# Mutations at the interface of a nanobody and a DUF3892 protein

The target is a DUF3892 domain-containing protein from Actinomycetes: MAIEITHVRFGGTIKTEDEIVRYRWKNTGTGTTGESDKPTLVAWVESNPGAAVVGSGTNRVQVGVVDPVRGRKYLRTYADGKWTNNLVNLPTF

The starting binder is a nanobody: QVQLVESGGGLVQPGRSLRLSCAASGYTGEIDVMAWYRQAPGKQRELVASIVKKGSTVYADSVKGRFTISRDNGKNTVYLQMNSLKPEDTAVYYCNVFPDSYWGQGTQVTVSS

Here is the predicted structure of the unmutated complex.
């Protein structure tokens, strides 16, 4: 089962992946939408690799968990062995 | 049709305990995260605790060390053990499930002398 993350909310004025505090998403199987806070979504993605994406169809990119040396874990898109920045480019809400 | 039914709320004195339950039924989709949220009058709904199917937990800072979330995956039921209750824990407590998201109607918890 997968969700598509469609919108992000930043905790302050800095717009980096680690500053996203809340996500709006759509369940791609059921069409249900909702919102999740960063810690809950991080825990779920860690337990369900590949279950969260940004984009649709052939443009989908997986979401993974970054475990930084300093700071709390956060979500970032991941493609072809590299971290990418698709989350910070989503609309805000 | 999916139904989430919360139970276990009530009026208690500060320092006492309550145990909330939420049973999910009627599912054709996926339940992975089960969560408790609360909303006090005049305040926004806030996460209290969540638990992933594989057992990872998340707690709000205000409840760490006092509340424990647990689940029975065989019954699609989540529990919230609330110890050392304080007046600021007074709220309607809502059950939520994810990724196929549904909400219960809530159960009132009131902590008052």
């Amino acid at each position: 089962m997968a969700i598509e993350i469609t919108h992000v909310r930043f905790g302050g004025t800095i717009k980096t992946e680690d500053e996203i505090v809340r996500y709006r998403w759509k369940n791609t199987g059921t069409g249900t939408t909702g919102e999740s806070d960063k810690p809950t979504l991080v825990a779920w993605v860690e337990s369900n690799p590949g279950a969260a994406v940004v984009g649709s169809g052939t443009n989908r990119v997986q979401v993974g968990v970054v475990d930084p040396v300093r700071g709390r874990k956060y979500l970032r898109t991941y493609a072809d062995g590299k971290w990418t920045n698709n989350l910070v480019n989503l609309p805000t809400f | 049709q999916v139904q989430l039914v919360e139970s276990g709320g009530g009026l208690v004195q500060p320092g006492r305990s309550l145990r909330l339950s939420c049973a999910a039924s009627g599912y054709t989709g996926e339940i992975d995260v089960m969560a408790w949220y609360r909303q006090a009058p005049g305040k926004q709904r806030e996460l209290v605790a969540s638990i992933v199917k594989k057992g990872s937990t998340v707690y709000a800072d205000s409840v760490k060390g006092r509340f424990t979330i647990s689940r029975d995956n065989g019954k699609n039921t989540v529990y919230l053990q609330m110890n050392s209750l304080k007046p600021e824990d007074t709220a309607v407590y809502y059950c939520n499930v994810f990724p196929d998201s549904y909400w219960g109607q809530g159960t009132q918890v009131t902590v008052s002398s």

The site spans a target helix bearing Pro39, Thr40, Leu41, Ala43, Trp44 and Ser47, and neighbouring strands bearing Ile3, Trp25, Asn27, Thr32 and Thr33. The binder's CDR1 and CDR2 face the helix, while CDR3 reaches across to the strands. Numbering is sequential along each chain and follows no antibody scheme.

Each trial mutates the parent, meaning the best binder so far, and is compared with it. All structures and binding effects are computed, and only experiment could confirm them.

## 1. Serine 50 to threonine

The binder's Ser50, in CDR2, hydrogen-bonds to Thr40 on the target helix. Modelling threonine here suggests poorer binding, so the parent stands. Threonine keeps the bond and also packs against Thr40. The contacts do not explain the decline, though the extra methyl group may crowd a tight space.

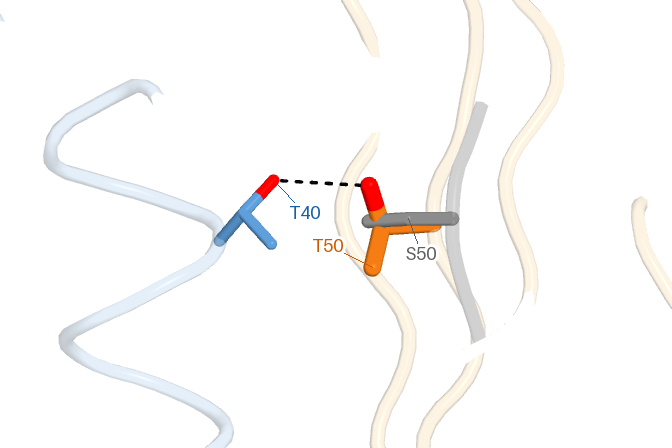
Serine 50 to threonine beside target Thr40, with the old side chain gray, the new one orange and target residues blue. Each close-up shows one of several predicted models, with close polar atoms joined by dashes; some don't hold up in repeat predictions, and the text doesn't count them.

## 2. Serine 101 to asparagine

Ser101, in CDR3, rests against the target's Trp25. Carrying asparagine, the binder is predicted to attach more firmly, and this variant becomes the parent. Asn101 retains the Trp25 contact and adds a hydrogen bond to the backbone of target Thr33. Its longer side chain probably brings an amide within reach of the strand.

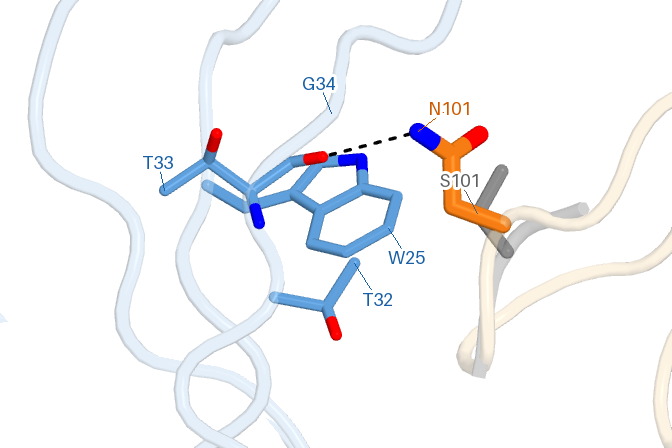
Serine 101 to asparagine, with target Trp25, Thr32, Thr33 and Gly34.

## 3. Valine 33 to aspartate

Val33, in CDR1, lies against the target's Trp44. As a result of the mutation, much predicted affinity is lost. The variant has no reliable bound arrangement and is dropped. A carboxylate pressed against the indole ring would give up water with little compensation, which may explain the loss.

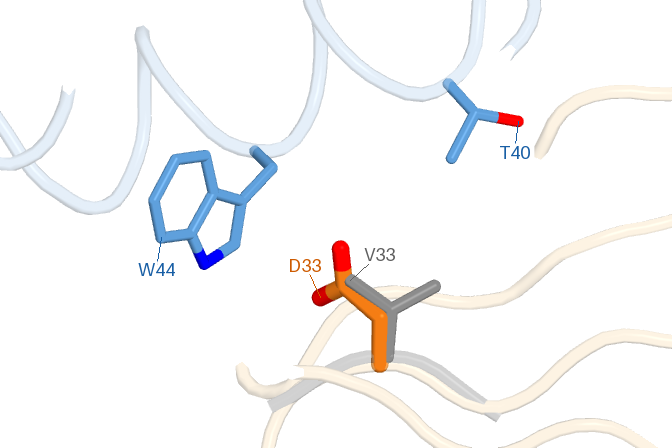
Valine 33 to aspartate, overlaid on the parent's pose, with target Thr40 and Trp44.

## 4. Phenylalanine 98 to glutamine

Phe98, in CDR3, nestles among the target's Ile3, Trp25, Leu41 and Trp44, bridging strands and helix. Glutamine marks a large predicted regression from the parent. Its complex cannot be modelled with confidence. A flexible, polar side chain presumably fills this hydrophobic pocket poorly compared with a flat ring.

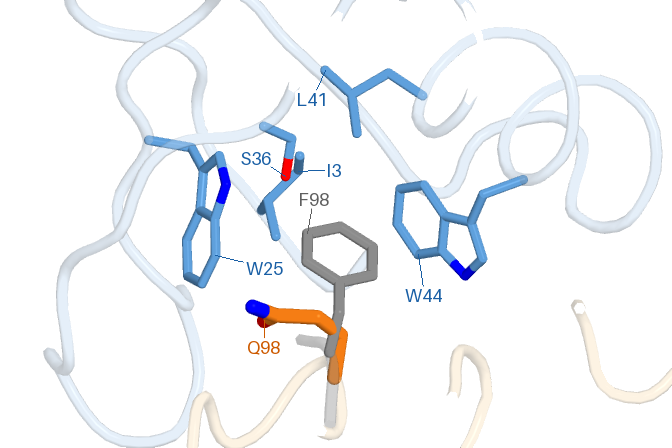
Phenylalanine 98 to glutamine, overlaid on the parent's pose, with target Ile3, Trp25, Leu41 and Trp44.

## 5. Serine 56 to valine and aspartate 100 to threonine

Ser56, in CDR2, grazes the target's Ala43, and Asp100, in CDR3, hydrogen-bonds to target Asn27 in this parent. Predicted binding after the two mutations is improved, and both are carried forward.

Val56 brushes target Ala43 and Ser47, while Thr100 gives up the Asn27 bond and only skims target Thr32. Elsewhere, the binder's Leu47 gains contact with target Asp37 and its Lys54 bonds to the backbone of target Ser47, although its Asp32 loses a hydrogen bond to Trp44. The benefit may come from a small resettling of the interface, and neither mutation can be credited alone.

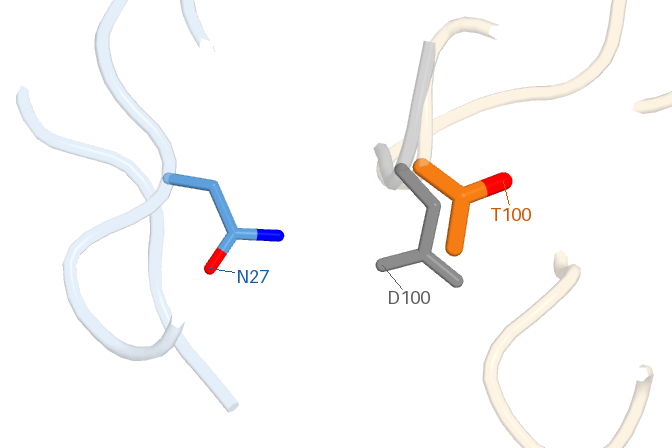
Aspartate 100 to threonine, with target Asn27.

## 6. Aspartate 32 to serine

The binder's Asp32, in CDR1, packs against target Trp44. Modelling serine suggests much poorer binding, and aspartate stays. Ser32 still touches Trp44, but the binder's Asn101 loses contact with target Trp25. This distant effect hints that aspartate helps set how the whole binder sits.

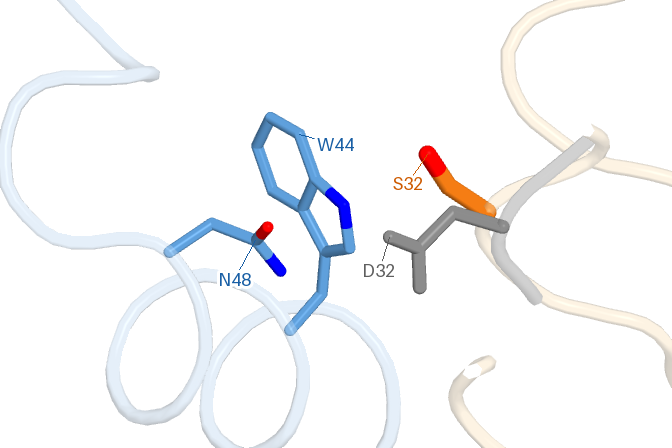
Aspartate 32 to serine, with target Trp44 and Asn48.

## 7. Asparagine 101 to glutamine

Asn101 contacts the target's Trp25 and bonds to the backbone of its Thr33. With glutamine, the binder is expected to attach far less firmly, so the parent is kept. The Trp25 contact survives and the binder's Pro99 gains one with target Trp44, but the backbone bond disappears. One extra methylene probably puts the amide out of register.

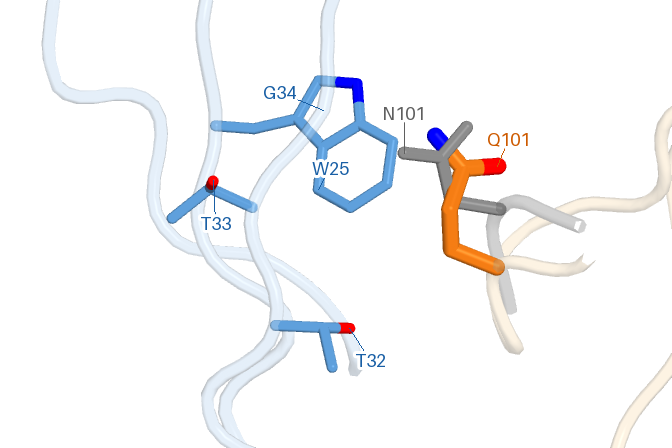
Asparagine 101 to glutamine, with target Trp25 and Thr33.

## 8. Phenylalanine 98 to valine and asparagine 101 to isoleucine

Phe98 occupies the target's hydrophobic pocket, and Asn101 touches its Trp25 and Thr33. The pair of mutations costs a great deal of predicted affinity and is discarded. No dependable pose emerges. Valine probably underfills the pocket, and isoleucine has no side-chain hydrogen bond to offer, but their shares cannot be separated.

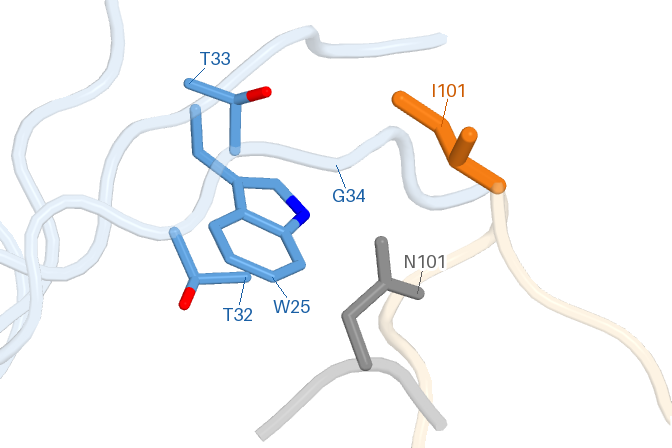
Asparagine 101 to isoleucine, overlaid on the parent's pose, with target Trp25 and Thr33.

## 9. Valine 56 to asparagine and asparagine 101 to aspartate

Val56 lightly touches the target's Ala43 and Ser47, while Asn101 meets its Trp25 and Thr33. Against the parent, this variant is a large computed step backward.

Asn56 keeps those faint contacts and adds one with target Glu46, and the binder's Asp32 gains a hydrogen bond to target Asn48. Asp101 stays against Trp25 but lacks the Thr33 bond. Aspartate resembles asparagine in shape yet cannot donate a hydrogen bond, which may matter here, although position 56 could also contribute.

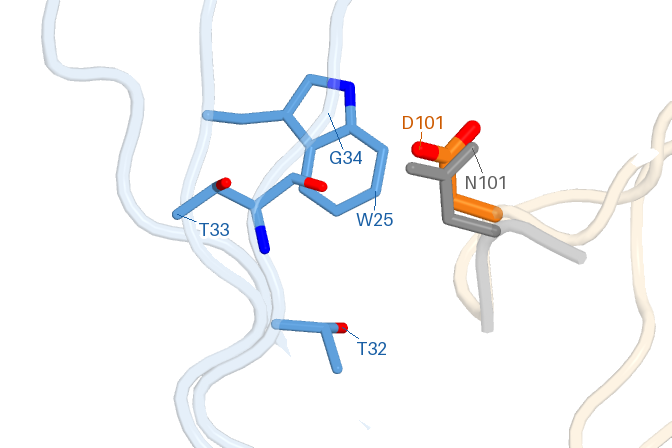
Asparagine 101 to aspartate, with target Trp25 and Thr33.

## 10. Valine 52 to serine

Val52, in CDR2, sits against Ala43 on the target helix. Predicted binding after the mutation is greatly reduced, and valine is retained. The variant's placement is uncertain. Serine is smaller and polar, so it probably leaves the alanine's methyl group without a close nonpolar partner.

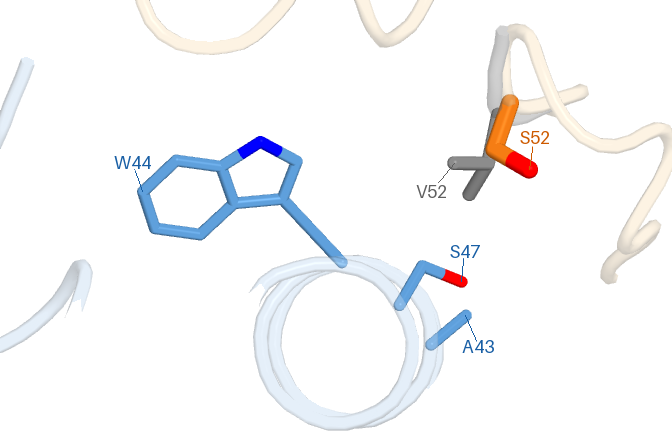
Valine 52 to serine, overlaid on the parent's pose, with target Ala43, Trp44 and Ser47.

## 11. Phenylalanine 98 to tryptophan

Phe98 is enclosed by the target's Ile3, Trp25, Leu41 and Trp44. Modelling tryptophan suggests far weaker binding, leaving the parent unchanged. No convincing complex forms. Aromatic character alone seems insufficient, and the double ring may be too large for the pocket.

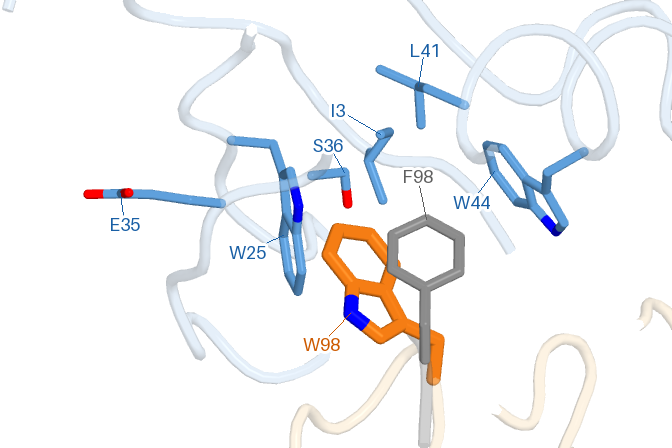
Phenylalanine 98 to tryptophan, overlaid on the parent's pose, with target Ile3, Trp25, Leu41 and Trp44.

## 12. Asparagine 101 to threonine

Asn101 lies on target Trp25 with its amide near the Thr33 backbone. Carrying threonine, the binder is predicted to hold much less firmly, and the mutation is set aside. Its pose is unreliable. Threonine may be too short for the backbone bond, but the original serine also lacked that bond, so branching near the main chain may be a further problem.

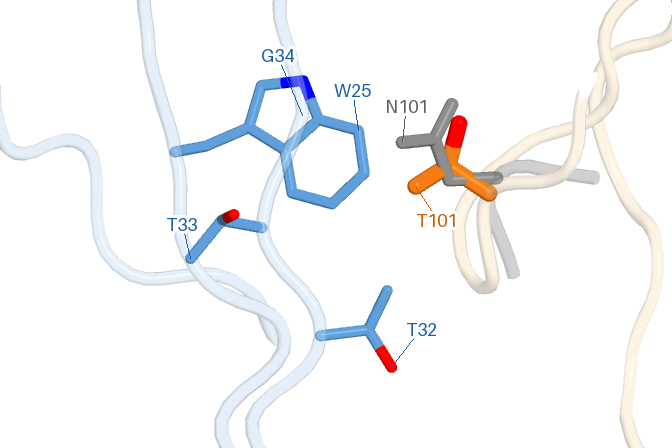
Asparagine 101 to threonine, overlaid on the parent's pose, with target Trp25 and Thr33.

## 13. Phenylalanine 98 to leucine and proline 99 to methionine

Phe98 fills the pocket, while the adjacent Pro99 touches target Met1 and bonds through its backbone to target Asn27. With both replaced, predicted affinity falls steeply, so neither mutation is kept. The binder finds no well-defined position. Leucine lacks the flat ring and methionine lacks proline's backbone constraint, and either could unsettle CDR3.

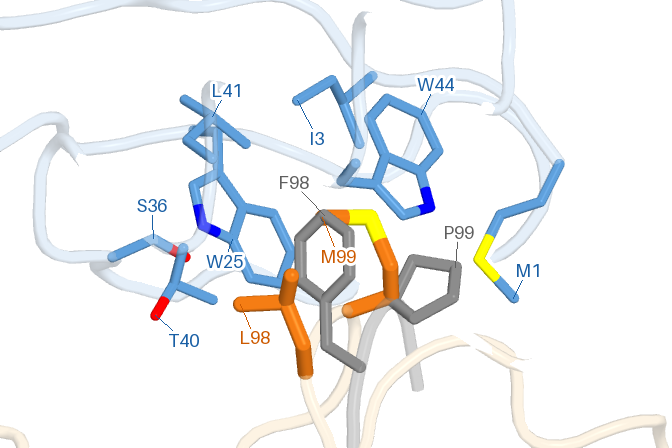
Phenylalanine 98 to leucine and proline 99 to methionine, with target Met1, Ile3, Trp25, Leu41 and Trp44.

## 14. Aspartate 32 to valine

The binder's Asp32 borders target Trp44. Valine ranks far below the parent in predicted binding. It yields no trustworthy pose, although a nonpolar group might seem suited to tryptophan. Since serine also fares badly, aspartate's shape or charge probably matters in a way that packing alone does not explain.

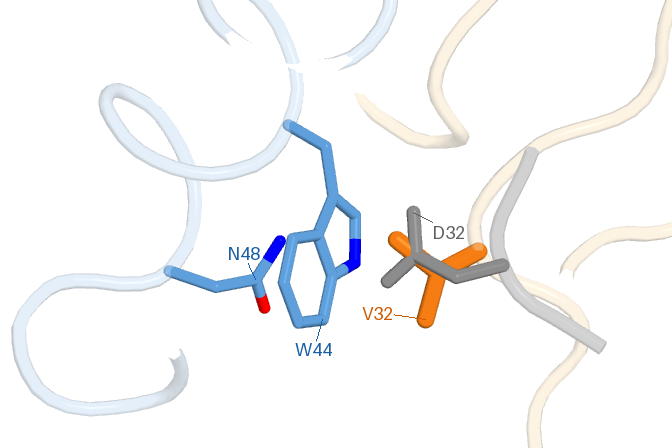
Aspartate 32 to valine, overlaid on the parent's pose, with target Trp44 and Asn48.

## 15. Serine 50 to tyrosine

Ser50 makes its hydrogen bond to target Thr40. Computed binding after the mutation is sharply reduced, and serine remains. The complex is poorly determined. Tyrosine keeps a hydroxyl but places it beyond a bulky ring, and together with the threonine result this suggests little spare room beside the helix.

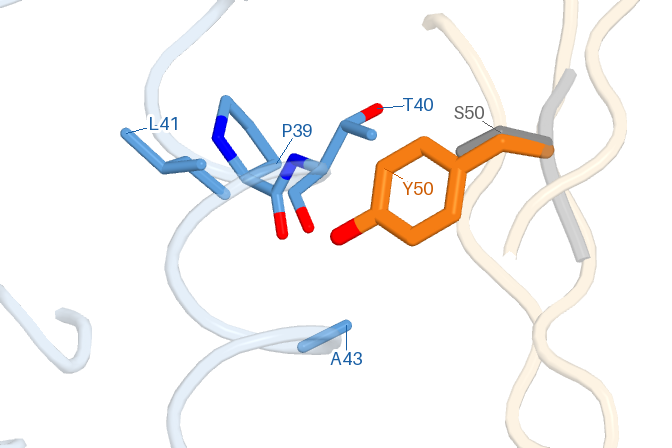
Serine 50 to tyrosine, overlaid on the parent's pose, with target Pro39, Thr40, Leu41 and Ala43.

## 16. Valine 33 to tyrosine and serine 50 to valine

Val33 contacts the target's Trp44, and Ser50 bonds to its Thr40. Modelling the two mutations suggests much poorer binding, and the parent stands. No credible arrangement is found. Tyrosine may crowd the helix, while valine removes the hydroxyl that bonds to Thr40; neither effect is isolated.

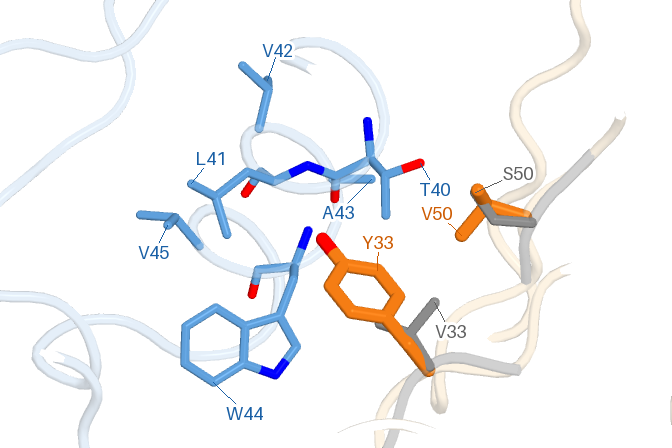
Valine 33 to tyrosine and serine 50 to valine, overlaid on the parent's pose, with target Thr40 and Trp44.

## 17. Serine 50 to asparagine and proline 99 to tyrosine

Ser50 engages target Thr40, and Pro99 meets target Met1 and Asn27. Carrying both mutations, the binder is expected to attach far less firmly, so they are rejected. The variant cannot be placed with any certainty. Asparagine may be too large at position 50, or tyrosine may reshape CDR3, or both.

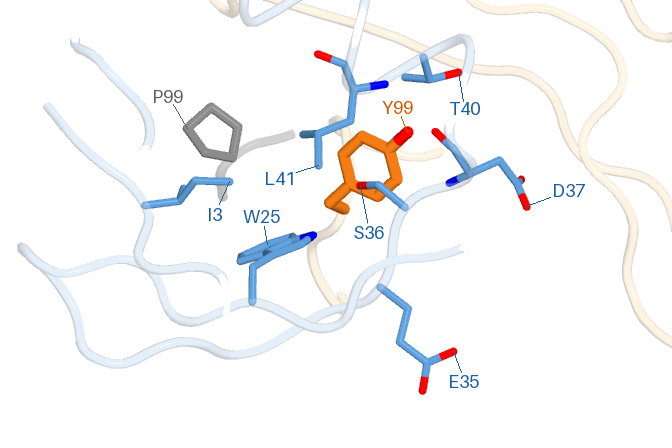
Proline 99 to tyrosine, overlaid on the parent's pose, with target Ile3, Trp25, Thr40 and Leu41.

## What the target wants from a binder

The best design comes from trial 5 and combines serine 56 to valine, aspartate 100 to threonine and serine 101 to asparagine: QVQLVESGGGLVQPGRSLRLSCAASGYTGEIDVMAWYRQAPGKQRELVASIVKKGVTVYADSVKGRFTISRDNGKNTVYLQMNSLKPEDTAVYYCNVFPTNYWGQGTQVTVSS

Its interface is modelled with confidence, and its predicted binding is far better than that of the starting nanobody.

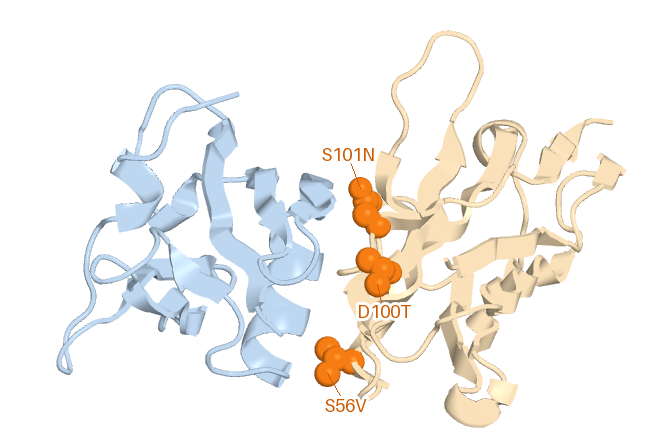
The final complex, with the target pale blue, the binder pale orange and the side chains that differ from the start as orange spheres.

In CDR3, the predictions favor phenylalanine at binder position 98, in the pocket formed by target Ile3, Trp25, Leu41 and Trp44. Beside it they favor proline at 99, though this is replaced only in paired mutations. At 101 they favor asparagine, a neutral amide of suitable length to touch target Trp25 and bond to the Thr33 backbone.

Along the helix, they favor compact binder side chains: Asp32 and Val33 against target Trp44, Val52 against Ala43, and the small hydroxyl of Ser50 toward Thr40. Val56 and Thr100 are peripheral and supported only as a pair. The binder's Leu47, Lys54 and Val58 add untested contacts, as does a salt bridge from its Asp61 to target Arg72.

The predictions argue against a polar or oversized residue at 98, a negative charge at 33, a small polar residue at 52, added bulk at 50, and serine or valine at 32. Even close relatives fare worse at 50 and 101, so exact size and geometry appear to matter as much as chemical class.